# Shaping a minibinder against L-threonylcarbamoyladenylate synthase

The target, L-threonylcarbamoyladenylate synthase from Nitrospirota: MIIKLTSKNFDKAINKAITILKNGGIIAYPTETFYGLGVKYDIDSALRRLYEIKNRPTEKTMPLIIGSKDELSLITDTITSSAIELMDRFWPGPLTILFRARHGLSEYIVSENKVAVRIPGESFALRLAMAAKFPITSTSANISGMPPADSASMVFNYFGENIDLIIDGGKTKGGLSSTIVDITDNTLKIIRHGAIHI

The starting binder, 80 residues long: QRMTREEIRNEAYERAAEKNPGFAEIYQQFKQLREEAEEGGGSEEAARERFLAMQREYWHDHPDVMREMARLVAEVKAEQ

The predicted pose of the binder on its target:
């Protein structure tokens, strides 16, 4: 299914996306840079399907988006003062922060006991995450190692009906990926240089 | 014996290049840029970024080749 976003259907598109996510579906949605693919973070069959359609190496875990800092309790038991400072300065926005993973999280989102999280900048993705109130995967809409999709037609050309819902928000801007930092020991380590200079 | 995910993708590129002369040209340019990077004439990262840009531009005008690429990845995976 493809839903072309308008000002009149935005909330209905959000609600449809949440229903599909809760039922273990895969959605494609526009972000501020490229289209992303999302599943609900705790549905292993959905995570497995997502890895399969992307041809993604299983050792490459997927980052999460959340809509508010309150959702961090689902993901980590440890939030350092330095992480709070970074969240206050840069969230919502293109900064991804590694946290020590809470036990019981899927191995598809945990690497070396860490999970990557952000509150995305203003976009359909932010509004979806705020309304969903659960973490959602945020990986580029591509077959792994191929060009990220910047349009709904490109998403469809990659995946066809293997995506349960495509949210067509028009052509995205492209640009730099989020900056990734590890602050788990209260000492800043830059894992990936991206859109934010720290 | 089993291919990695990267090897599956690369095999799909090889097969697409055999079938599609336009794609073969951009894949050959990528191989040349990688070889030059190994000899100190550029960077592997720059070669990959250029290849991604060339693919996106080509697929914009040839969506059938893009769909064929996705099909070839699935085909190579099924053979594993």

The site centred on a target loop running from Ile143 to Pro148, whose Met146 and Pro147 lay against binder Tyr13, Leu52, Gln55, Arg56, Trp59 and Met69. Binder helix 4 crossed a target helix carrying Met154, Asn157 and Tyr158, and reached toward target Glu52. Binder helix 1 began beside the target's Asn55–Pro57 loop.

All structures and outcomes here were computed, and no affinity was measured. Each design was compared with the parent sequence, meaning the best one up to that point.

## Around the target's Pro147–Tyr158 stretch and the start of binder helix 1

According to the structural model, M66F greatly decreased binding to the target. Binder Met66, in helix 4, had nestled against target Met154, Asn157 and Tyr158, but the phenylalanine design could not be placed reliably. A rigid ring may have been too bulky for that space.

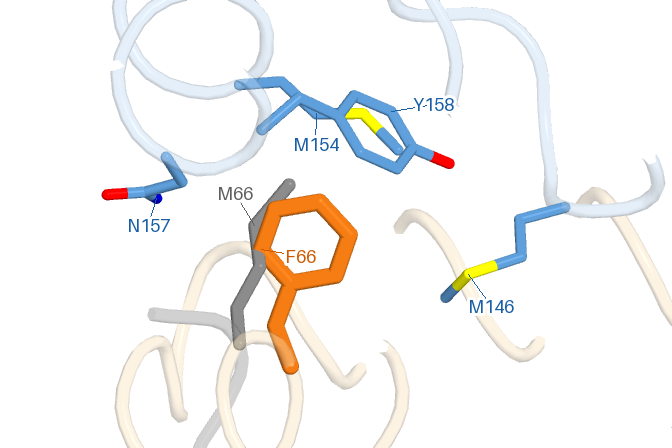
M66F beside target Met146, Met154, Asn157 and Tyr158, with the old side chain in gray, the new one in orange and the target's residues in blue. Dashes in these pictures mark polar contacts in a single prediction; the text counts only contacts that most of the models share.

E6V, in helix 1, weakened predicted affinity. Neither glutamate nor valine touched the target consistently, although neighbouring binder Arg5 lost contact with target Arg56. Valine suits helices less well, so the effect may have been indirect.

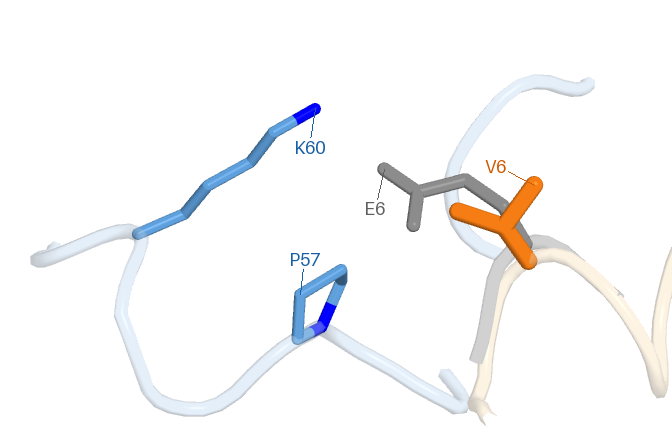
E6V near target Pro57 and Lys60.

The computed consequence of R56F was severely weakened binding. Binder Arg56, in helix 3, had rested on target Pro147 and hydrogen-bonded to the backbone of Pro148. A phenylalanine side chain cannot make that bond, but with no trustworthy pose the cause remained uncertain.

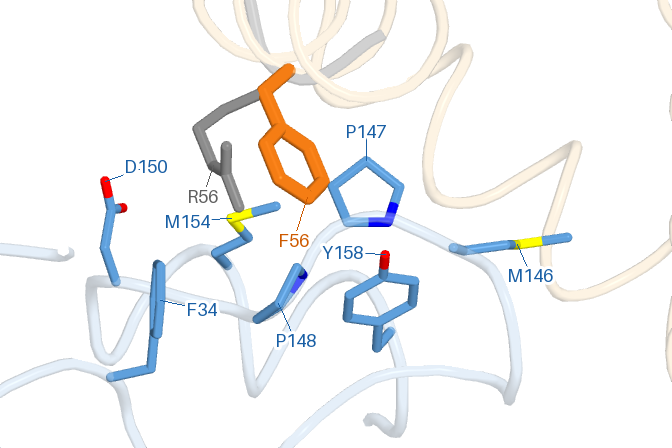
R56F laid onto the parent's pose, near target Pro147, Pro148, Asp150 and Met154.

The binder was next changed by A74R, and predicted binding was enhanced. The alanine in helix 4 had made no lasting contact, whereas arginine reached the backbone of target Tyr158 and formed a hydrogen bond, a plausible source of the gain. This design became the parent sequence.

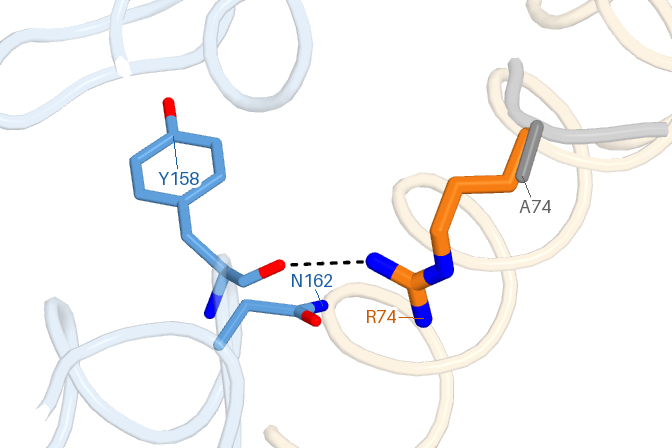
A74R beside target Tyr158 and Asn162.

Tried again on this new parent, R56F left modelled binding essentially unaffected. Phenylalanine gave up the bond to target Pro148 and a salt bridge that the parent made with Asp150, but lay against Pro147, Asp150 and Met154. Binder Arg9 also gained a bond to the target's Ser144 backbone. Perhaps Arg74 steadied the complex enough to tolerate the ring. Arg56 was kept.

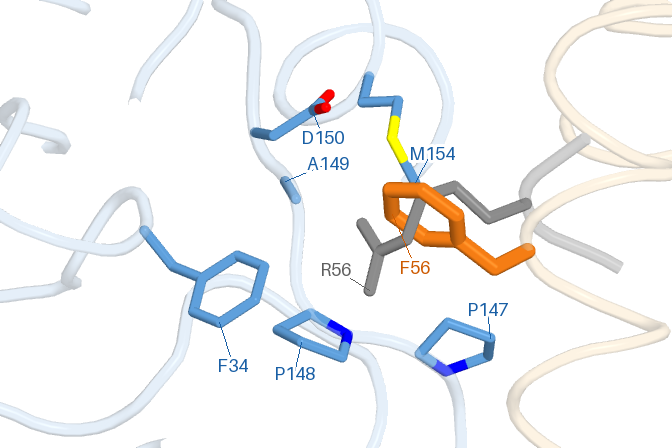
R56F in the Arg74 binder, beside target Pro147, Pro148, Asp150 and Met154.

## The target's Ser144–Met146 loop and Asn157 helix

With R9L, in helix 1, predicted affinity fell. Leucine touched target Gly145 and Met146 just as arginine had, and binder His60 gained a hydrogen bond to target Asp150. However, binder Tyr13 left target Met146, while binder Arg5 lost its backbone bond to target Asn55 and Val73 stopped touching it. A shorter, uncharged side chain may have seated the helix differently.

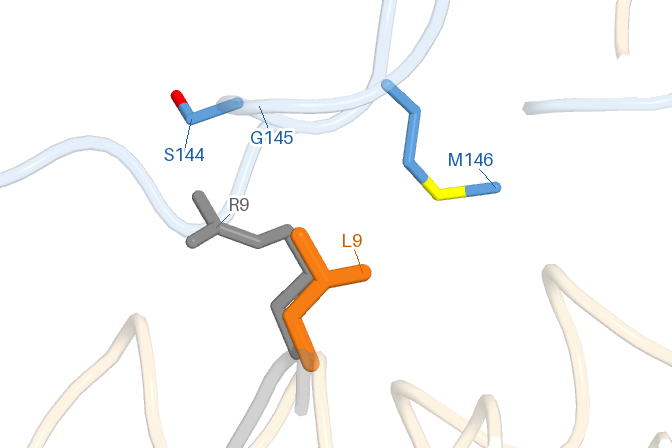
R9L beside target Ser144, Gly145 and Met146.

M66L preserved binding in the model. Leucine covered the same target Met154, Asn157 and Tyr158 as methionine, suggesting that this spot accepted a medium-sized aliphatic side chain more readily than a ring. Binder Trp59 gained contact with target Met154, while binder Arg74 lost its bond to target Tyr158, so that bond was not indispensable. The parent stayed unchanged.

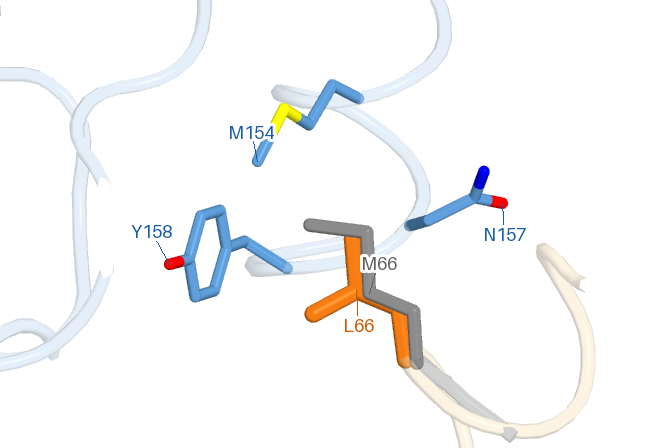
M66L against target Met154, Asn157 and Tyr158.

R9K had no net effect on computed binding and was not adopted. Lysine kept the contacts with target Gly145 and Met146. Since leucine had kept them too, length or positive charge seemed to matter more than simply touching the loop.

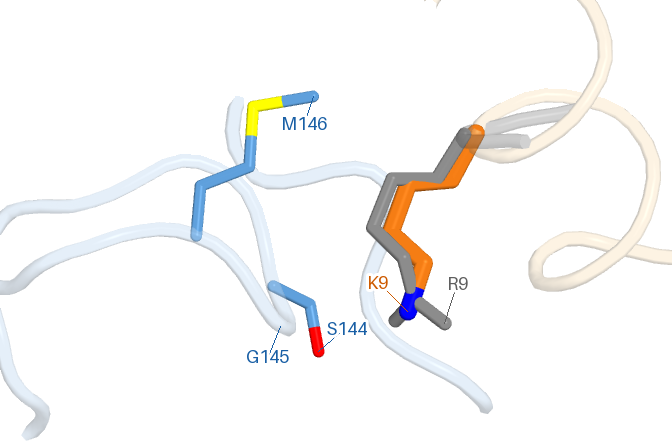
R9K beside target Ser144, Gly145 and Met146.

According to the model, R67D sharply decreased binding. Binder Arg67, in helix 4, had hydrogen-bonded to target Asn157. Aspartate still touched that residue but made no bond, and binder Arg74 lost its link to target Tyr158 too. The short, acidic side chain probably lacked the reach and donor groups that suited this position.

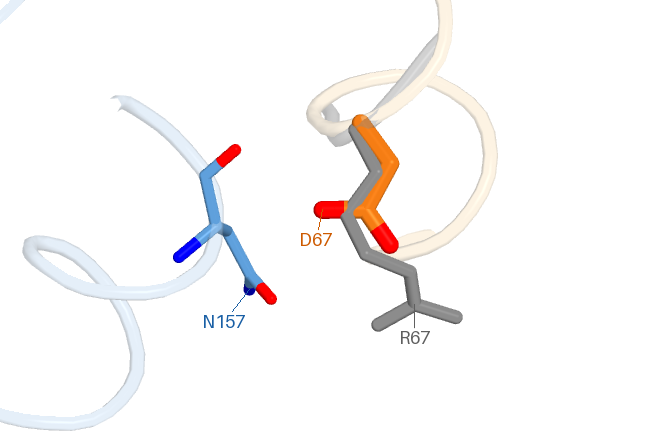
R67D beside target Asn157.

R9E weakened predicted affinity by a wide margin. Glutamate formed hydrogen bonds to target Ser144 and the Gly145 backbone, and binder Tyr13 also bonded to that backbone. Yet both binder residues left target Met146, and binder Arg5 lost its backbone bond and packing at target Asn55. The new polar contacts apparently could not repay the loss of the original arrangement.

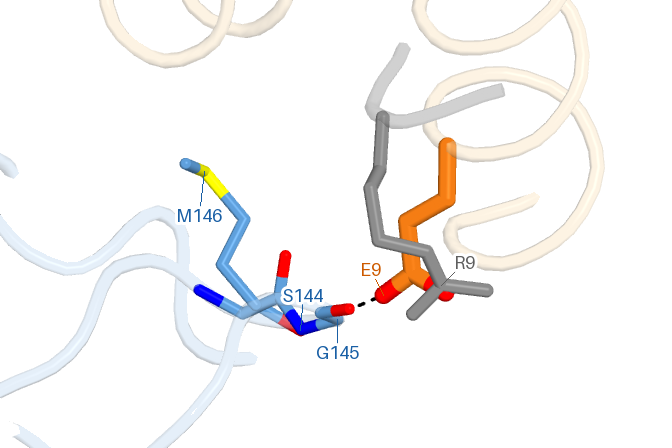
R9E beside target Ser144, Gly145 and Met146.

## Around target Glu52–Pro57 and the start of binder helix 3

The predicted consequence of R5P was strengthened binding. Like arginine, proline lay against target Asn55, Arg56 and Pro57 and kept a backbone hydrogen bond to Asn55, so the contacts did not explain the gain. Proline often suits the first turn of a helix, and removing a positive charge near target Arg56 may also have helped. The parent sequence now carried R5P+A74R.

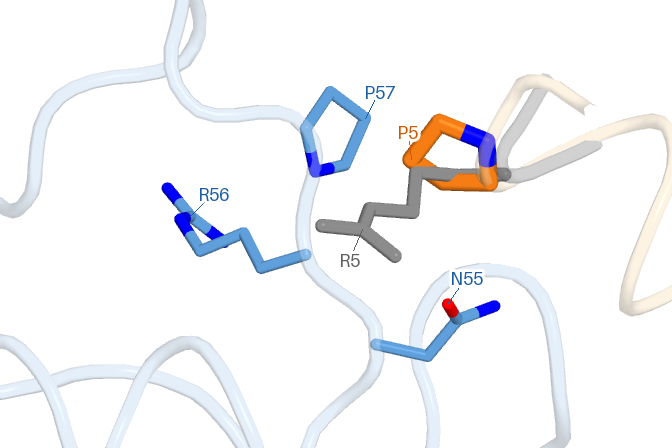
R5P against target Asn55, Arg56 and Pro57.

The binder was then changed by K77Q, with no net effect on modelled binding. Lys77, in helix 4, had formed a salt bridge with target Glu52 and a hydrogen bond to Asn55. Glutamine kept the Asn55 bond and bonded to the Glu52 backbone, suggesting that a neutral donor could stand in for the charge. Lysine was retained.

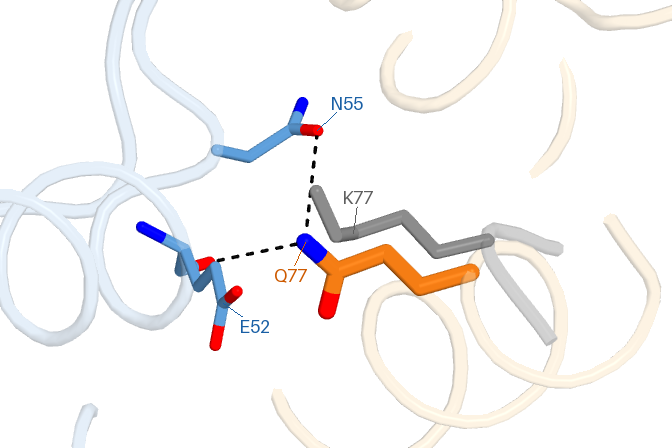
K77Q beside target Glu52 and Asn55.

E45D left computed binding unaffected and was not carried forward. This helix 3 position had no steady contact with the target before or after, and the replacement conserved its charge.

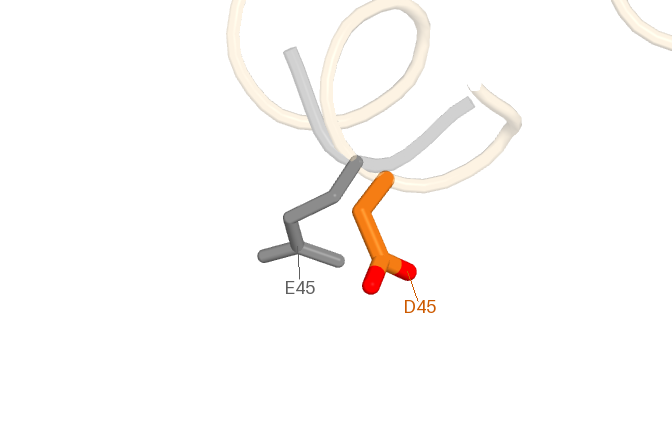
E45D, with no target residue close enough to be drawn.

P5S left predicted affinity about as it was. Serine kept the backbone bond to target Asn55, added a bond to that residue's backbone and still touched Pro57, though no longer target Arg56. Proline's ring was therefore not essential, and being compact and uncharged may have been enough. Pro5 remained in the parent.

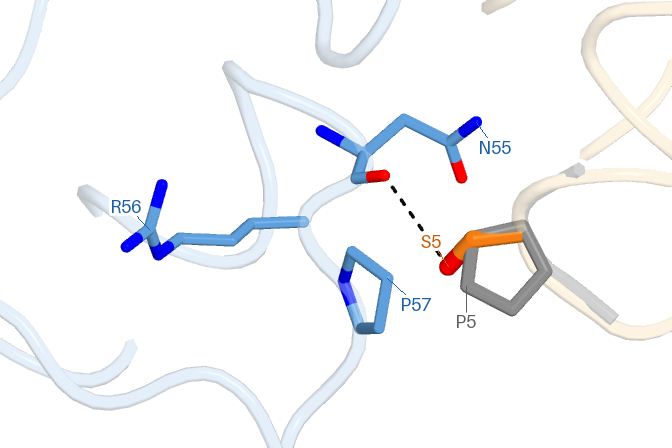
P5S beside target Asn55, Arg56 and Pro57.

## Target Met146 and Glu52

Y13K, in helix 1, greatly weakened binding in the model. The tyrosine ring had rested on target Met146, whereas lysine found no stable partner. Binder Arg9 gained a bond to the target's Ser144 backbone and binder Arg56 touched target Met154, but these apparently could not make up for the lost aromatic cover over the methionine.

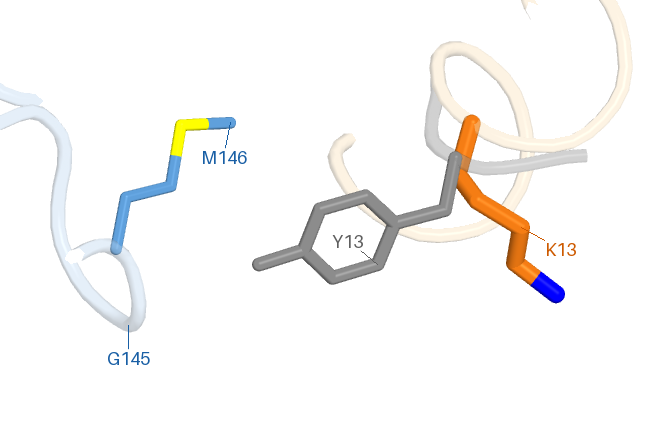
Y13K near target Gly145 and Met146.

The replacement K77E was followed by a large predicted impairment. Glutamate lost the salt bridge to target Glu52 and the hydrogen bond to Asn55, which it only grazed. Since neutral glutamine had been tolerated, the likely problems were repulsion from Glu52 and the lack of a hydrogen-bond donor.

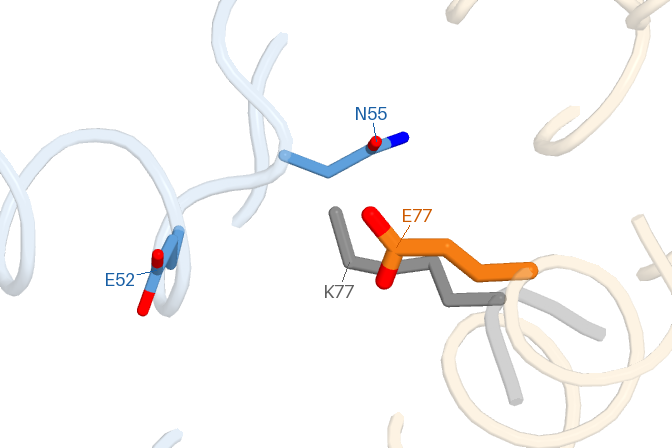
K77E near target Glu52 and Asn55.

According to the structural model, R9A decreased binding. Arginine had lain along target Gly145 and Met146, but alanine only brushed Ser144 and Met146. Binder Tyr13 gained a bond to the target's Gly145 backbone, while binder Arg56 lost its salt bridge to target Asp150 despite packing against it and Met154. This again pointed to a preference for a long, basic residue at position 9.

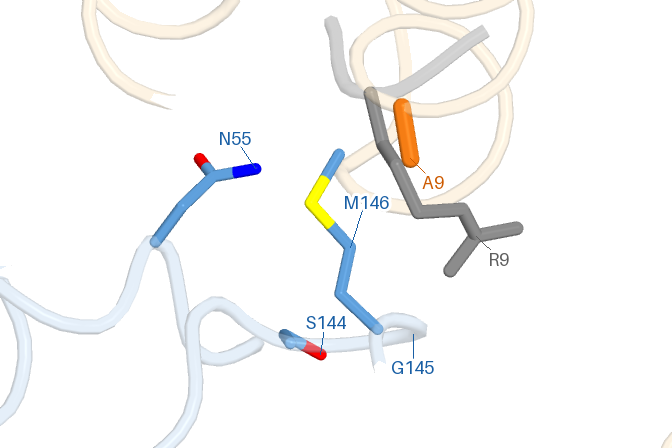
R9A near target Ser144, Gly145 and Met146.

## The whole interface

The best design overall was R5P+A74R, with a confidently modelled interface and better predicted binding than the start: QRMTPEEIRNEAYERAAEKNPGFAEIYQQFKQLREEAEEGGGSEEAARERFLAMQREYWHDHPDVMREMARLVREVKAEQ

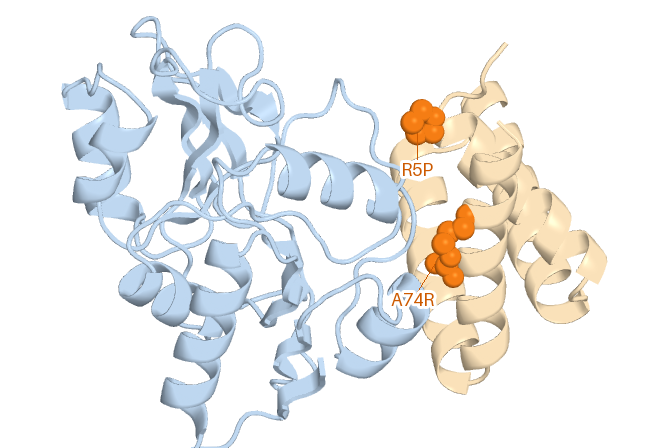
The final complex, with the target in pale blue, the binder in pale orange and the Pro5 and Arg74 side chains as orange spheres.

The predictions favored covering target Met146 and Pro147 with a largely nonpolar surface. Binder Tyr13 did this far better than lysine, alongside Leu52, Gln55, Trp59 and Met69, which were never varied. Against target Met154, Asn157 and Tyr158, binder position 66 suited methionine or leucine, while phenylalanine fared badly in its one test.

Around that core, the models favored long side chains able to donate hydrogen bonds. On the binder, that meant arginine or lysine at 9, arginine at 67 and 74 facing target Asn157 and Tyr158, and lysine or glutamine at 77 facing target Glu52 and Asn55. Arginine was the safer choice at binder position 56, where phenylalanine was tolerated only with Arg74 present. Proline or serine suited binder position 5, beside the target's Asn55 loop.

The predictions argued most strongly against acidic residues at binder positions 9, 67 and 77 and against lysine at 13, and less strongly against leucine or alanine at 9 and valine at 6.